The binder covers a largely β-strand surface of a clostridial SipL SPOCS domain-containing protein, where exposed hydrophobic side chains lie among polar and charged ones. It is a 70-residue minibinder that meets these strands and their neighbouring loops with two helices and loops of its own.

Target sequence: MLKNFVSIEGVASVSDFPTLTTLDRYNQFEVEEQVTIPAEKPEMEQIVSVMVEASIKNYYAIATPTGLKVIIEGELKQKITYVANEPTQSIHSAMFITGFCNFIDIPLNLPTGQNVLNILQTLGITLDDVISAPPNIIIEDFSISQIDTRKAKKCTILFAWVRVNALLATYLPA

Starting binder: GTFDPKSPYERERLLLHLALRMLKEQGDTENQEKLRDILWNLEDGEEVVFDDDFKLPKGFSFENGDKYIQ

All structures and binding effects here are computed, and none has been measured at the bench. Each mutant is built on the best binder so far, the incumbent, and compared with it. Replacements are always in the binder.

## Mutant 1: G1Q and D4K

In the binder's N-terminal loop, G1Q replaces a glycine with no lasting target contact, and D4K an aspartate whose backbone hydrogen-bonds to target Gln89. The pair is predicted to be harmless but no improvement, so the incumbent stays. Gln1 finds no steady partner, and Lys4 only grazes Gln89.

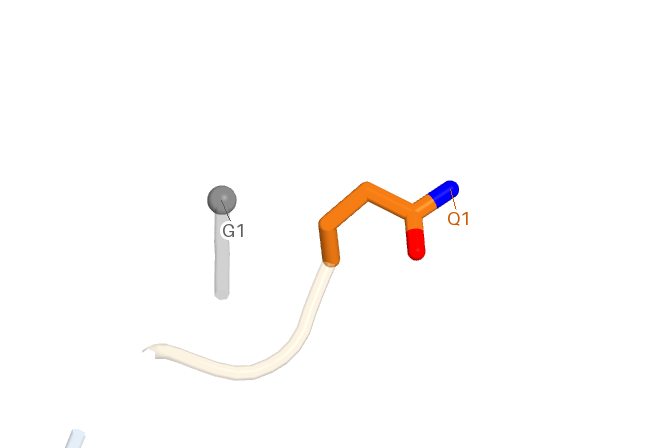
G1Q, with the old binder superposed on the new pose and no target residue near enough to draw; close-ups show old side chains gray, new ones orange and target residues blue. Here and below, any dashes link polar atoms that lie close in one sampled model; the discussion ignores those that don't recur across predictions.

## Mutant 2: G1E, W40Q and I69M

G1E accompanies W40Q in helix 2 and I69M near the C-terminus. Trp40 lies across a target patch including Met51, Lys77, Lys79 and Met95, while Ile69 pairs backbones with target Met1 and Leu2. By the model, this mutant is far less likely to bind. It has no reliable placement, plausibly because glutamine cannot cover the indole's broad footprint, though the replacements are not tested separately.

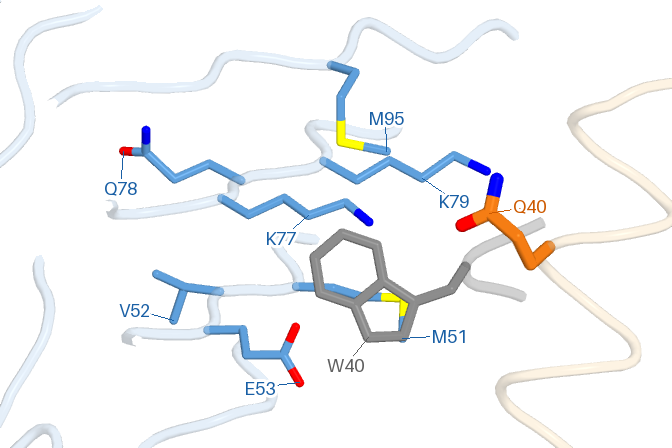
W40Q, superposed on the earlier pose, beside target Met51, Lys77, Lys79 and Met95.

## Mutant 3: L14Y

L14Y changes a helix 1 leucine resting against target Leu2, Phe5 and Val48. The replacement is predicted to be helpful and is carried forward. Tyr14 keeps the same partners, and binder His17 gains contact with target Thr81. The larger aromatic side chain probably fills this hydrophobic patch better.

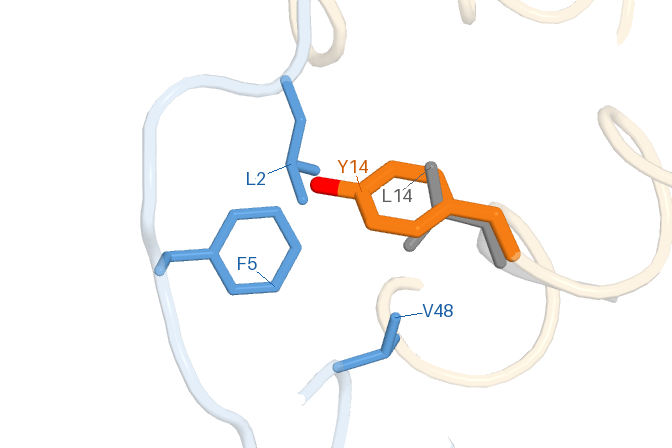
L14Y with target Leu2, Phe5 and Val48.

## Mutant 4: N41Q and D44N

N41Q lengthens a helix 2 residue that brushes target Lys79. D44N neutralizes a loop aspartate that forms a salt bridge with target Lys41 and hydrogen bonds with His92 and Ser93. Together they are predicted to be very harmful. No trustworthy pose emerges. Losing the carboxylate is the likelier cause, since an amide cannot sustain the salt bridge.

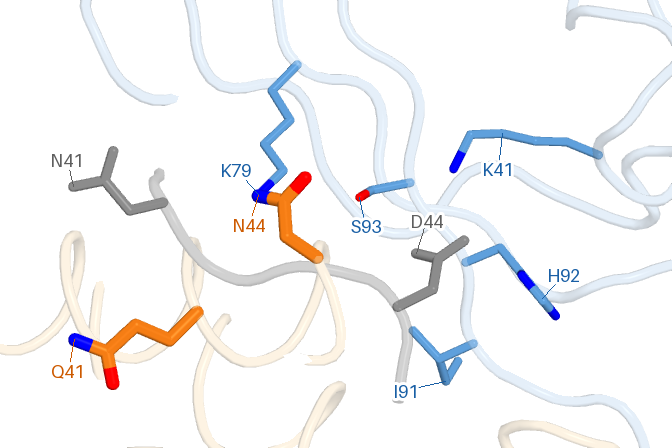
D44N and N41Q, superposed on the earlier pose, with target Lys41, Lys79, His92 and Ser93.

## Mutant 5: F3S and E10L

F3S removes a loop phenylalanine nestled against target Leu2, Val83, Gln89 and Ile91. E10L replaces a helix 1 glutamate that touches target Ser90 and hydrogen-bonds to Ile91's backbone. The model rates the mutant less likely to bind. The binder shifts: Leu10 reaches target Val48, Val83 and Ile91, but Ser3 holds nothing steadily, and the loop's backbone bonds to Gln89 disappear. Either replacement could be loosening this end.

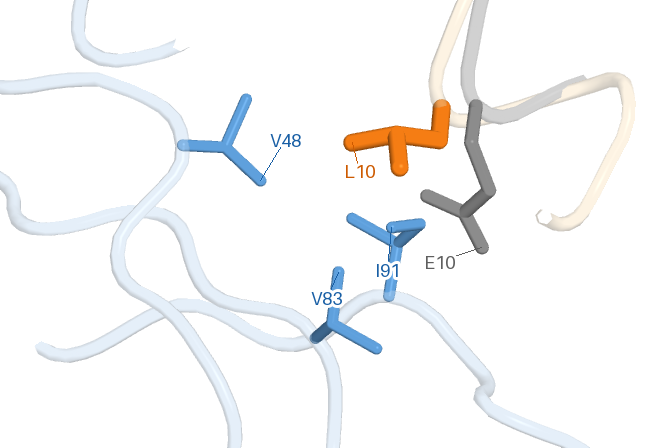
E10L, with the old binder superposed on the new pose, near target Val48, Val83 and Ile91.

## Mutant 6: D4A and Q70E

D4A trims the aspartate whose backbone bonds to target Gln89, and Q70E alters the terminal residue, which skims target Met1 and Lys3. The combination is predicted to be harmful. Ala4 keeps the backbone bond and Glu70 still brushes Lys3, so the contacts offer no clear explanation.

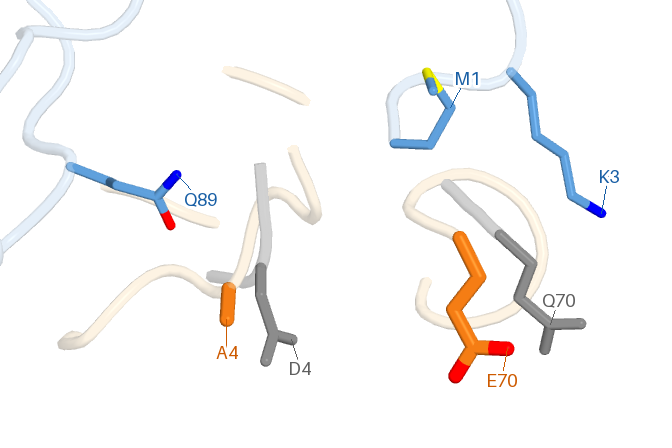
Q70E and D4A with target Met1, Lys3 and Gln89.

## Mutant 7: F3L and W40L

F3L and W40L put leucines in place of the aromatics covering the target's Val83/Ile91 and Met51/Met95 patches, respectively. Binding becomes far less likely, by the model, and the binder cannot be placed with confidence. Hydrophobicity alone seems insufficient at one or both sites. Together with mutant 2, this points toward Trp40.

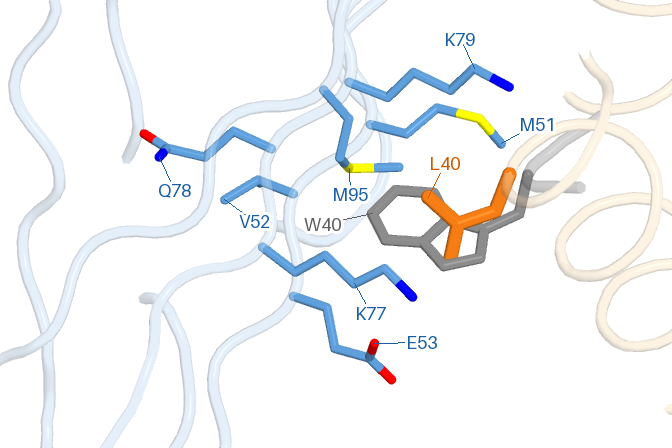
W40L with target Met51, Glu53, Lys77, Lys79 and Met95.

## Mutant 8: E10D and K24R

In helix 1, E10D shortens the acid bonded to target Ile91's backbone, and K24R replaces a lysine that scarcely reaches target Glu9. This pair is predicted to be very helpful, and the mutant becomes the incumbent. Asp10 preserves the glutamate's contacts, while Arg24 lies against Glu9 in a salt bridge. Binder Arg21 also gains target Ser7, and binder Arg36 bonds to Glu9's backbone. The new ion pair is an attractive explanation, although Asp10 may contribute.

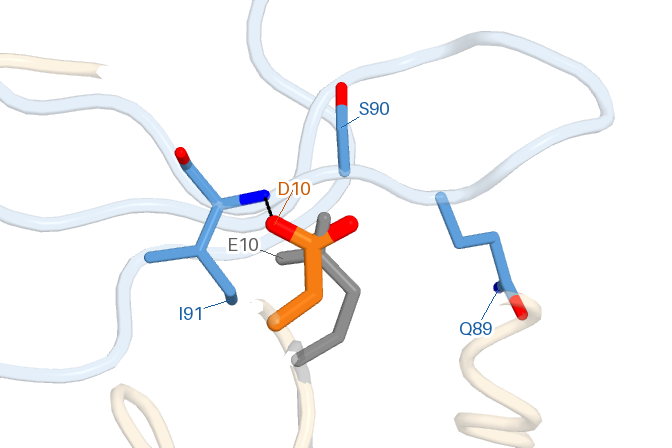
E10D with target Gln89, Ser90 and Ile91.

## Mutant 9: R36P

R36P replaces a helix 2 arginine that leans on target Met51 and hydrogen-bonds to the backbones of Glu9 and Val52. The mutant is much less likely to bind, by the model. Pro36 hardly reaches the target, and binder Arg21 loses target Ser7. Proline cannot donate those hydrogen bonds and, lacking a backbone NH, probably strains the helix too.

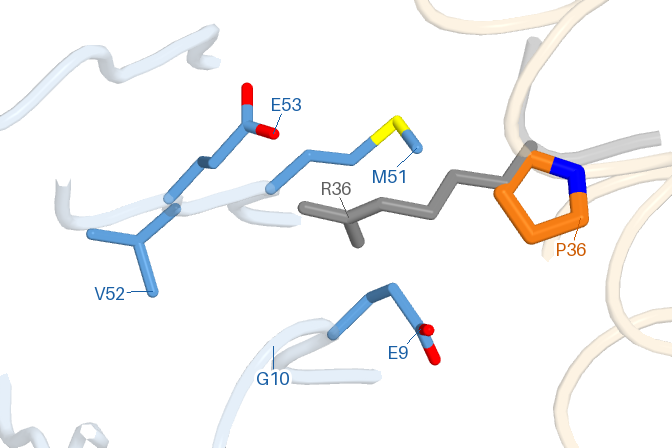
R36P with target Glu9, Met51 and Val52.

## Mutant 10: R13V and Y14F

R13V shortens a helix 1 residue touching target Ile91, and Y14F removes the hydroxyl from the ring against target Phe5, Val48 and Ile91. The replacements are predicted to be helpful together, and both are kept. Val13 retains Ile91, while Phe14 meets target Asn4, Val6 and Val48. Valine may suit a nonpolar neighbour better than arginine does, but the ring's repacking could matter as much.

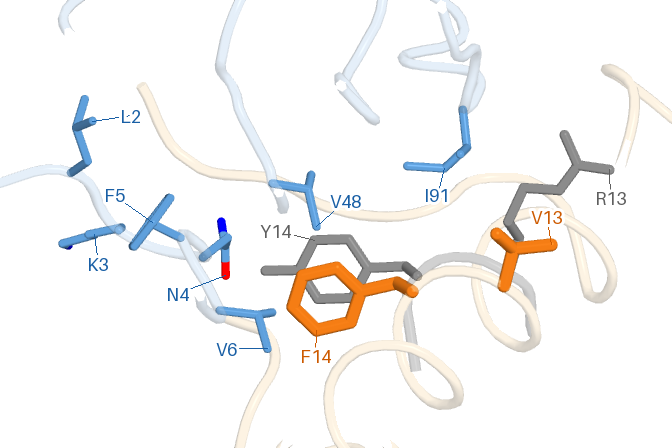
Y14F and R13V with target Asn4, Phe5, Val6, Val48 and Ile91.

## Mutant 11: G1M and L20K

G1M enlarges the first residue, now lightly touching target Lys3, Asn4 and Gln46. L20K puts a charge on helix 1 where leucine contacts target Glu9 and Met51. The predicted effect is very harmful. Met1 reaches target Glu45, and Lys20 forms a salt bridge with Glu9 but gives up Met51. That bridge may not repay the lost packing and the cost of desolvating lysine, though Met1 could share the blame.

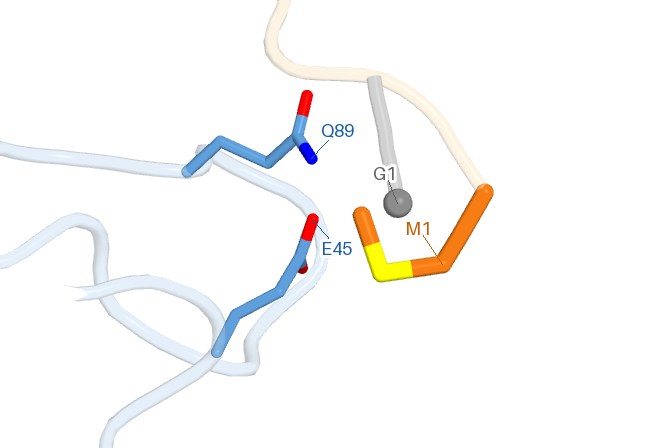
G1M with target Glu45 and Gln89.

## Mutant 12: F14Y, L18V and R36W

F14Y restores the hydroxyl beside target Asn4, Val6 and Val48, and L18V shortens a helix 1 contact with Val6. R36W replaces the arginine touching target Met51 and bonded to the Glu9 and Val52 backbones. By the model, this mutant is more likely to bind, and it takes over as incumbent. Tyr14 hydrogen-bonds to Asn4's backbone, Val18 keeps Val6, and Trp36 spreads over target Glu9, Gly10 and Met51. Broad packing may compensate for arginine's hydrogen bonds, but no replacement can be credited alone.

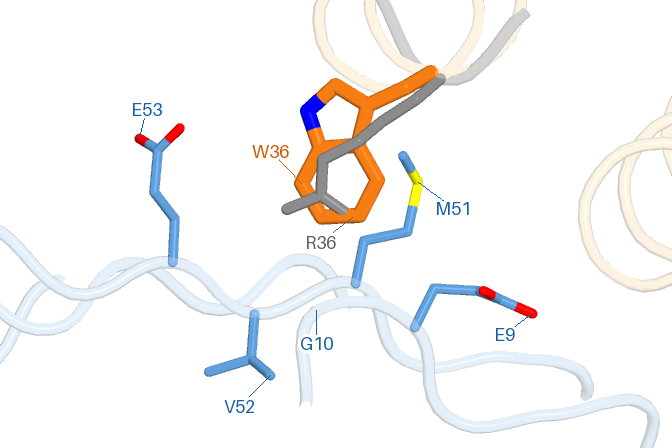
R36W with target Glu9, Gly10, Met51 and Val52.

## Mutant 13: L20E

L20E introduces an acid where leucine sits against target Glu9 and Met51. This single replacement is predicted to be very harmful. Glu20 loses Met51 and lies close to Glu9, while binder Phe3 and Tyr14 both lose target Asn4. Charge repulsion probably compounds the loss of hydrophobic contact.

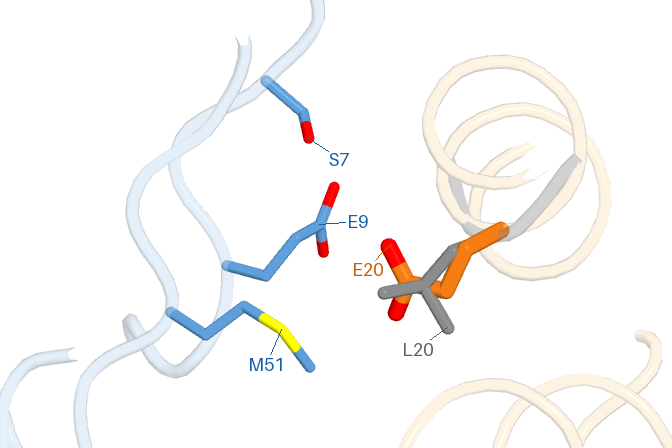
L20E with target Ser7, Glu9 and Met51.

## Mutant 14: K6L, D10M and R24E

K6L changes a loop lysine touching target Thr88, D10M removes the acid bonded to target Ile91's backbone, and R24E reverses the charge paired with target Glu9. The model makes binding far less likely. Leu6 moves to target Leu2, Met10 contacts target Val83 and Ile91 without the hydrogen bond, and Glu24 sits near target Asp16. Trading a salt bridge for repulsion is a plausible cause, as is losing the polar anchor at position 10.

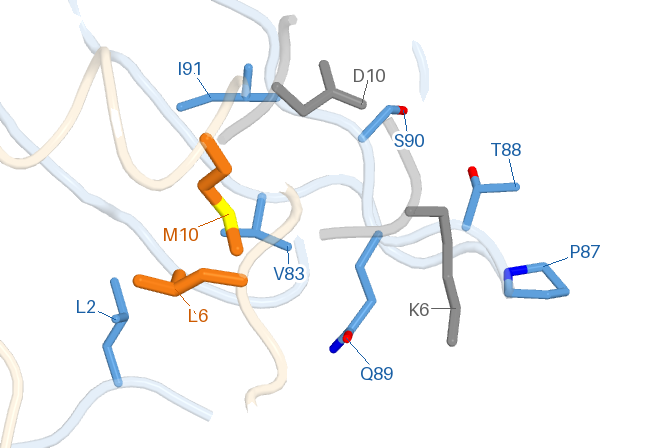
D10M and K6L with target Leu2, Val83, Thr88 and Ile91.

## Mutant 15: L39E and D44Y

L39E replaces a helix 2 leucine that touches target Met51 and bonds through its backbone to Lys79. D44Y replaces the aspartate linking target Lys41, His92 and Ser93. The pair is predicted to be severely harmful, leaving no dependable pose. A charge against methionine and a bulky ring in the polar network could each be responsible.

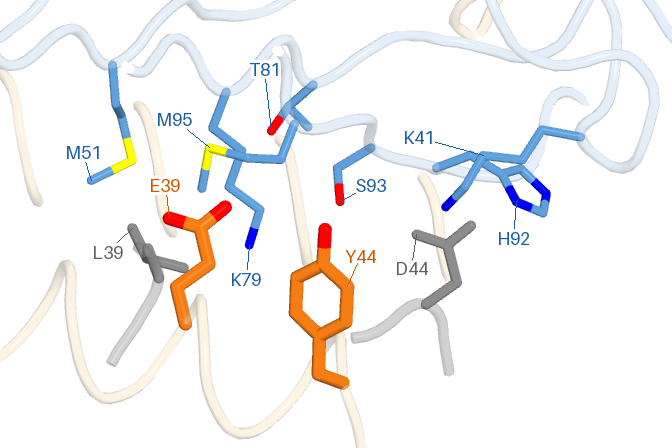
D44Y and L39E, superposed on the earlier pose, with target Lys41, Met51, Lys79, His92 and Ser93.

## Mutant 16: L20Y and W36F

L20Y enlarges the leucine on target Glu9 and Met51, while W36F shrinks the tryptophan covering those residues and Gly10. This mutant is less likely to bind, by the model. Tyr20 loses Met51, Phe36 loses Gly10, and binder His17 trades its hydrogen bond with target Thr81 for one with Glu9. The fit around Met51 probably suffers, despite new bonds from binder Arg24 to the target backbone.

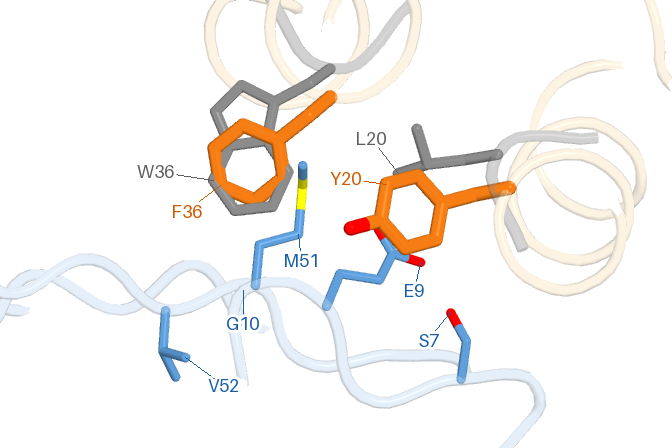
W36F and L20Y with target Glu9, Gly10 and Met51.

## What this surface wants

The best design is mutant 12, which differs from the start by E10D, R13V, L14Y, L18V, K24R and R36W. By the model, it is far more likely to bind than the starting binder, and its interface is confidently predicted.

Final binder: GTFDPKSPYDREVYLLHVALRMLREQGDTENQEKLWDILWNLEDGEEVVFDDDFKLPKGFSFENGDKYIQ

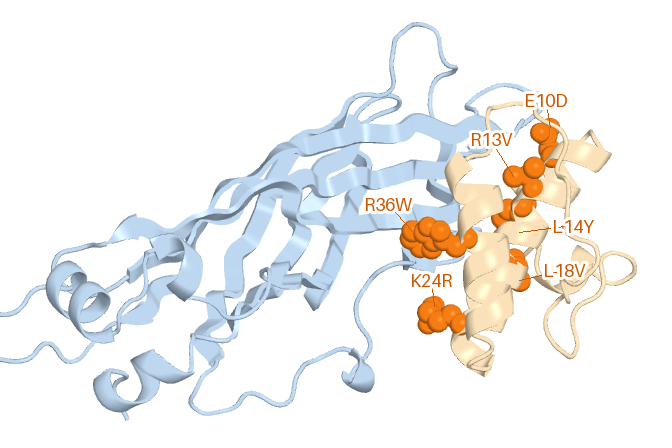
The final complex, with the target pale blue, the binder pale orange and side chains that differ from the start as orange spheres.

The predictions favor broad hydrophobic cover around target Met51, supplied by binder Leu20, Trp36, Leu39 and Trp40. They also favor aromatics at binder position 3, against target Val83 and Ile91, and at position 14, against target Val48. Tyrosine outperforms leucine at 14, but the choice between tyrosine and phenylalanine is unresolved.

Around that packing, the favored polar groups each have a specific partner: binder Asp10 for the backbone of target Ile91, binder Arg24 for target Glu9, and binder Asp44 for target Lys41, His92 and Ser93. Binder His17 hydrogen-bonds to target Ser49 and Thr81, although no mutant tests it.

The clearest things to avoid, each predicted from a single replacement, are proline at binder position 36 and glutamate at 20. Combined replacements argue less directly against shrinking Phe3 or Trp40, removing the acids at 10 or 44, placing lysine or tyrosine at 20, and putting an acid at 24 or 39.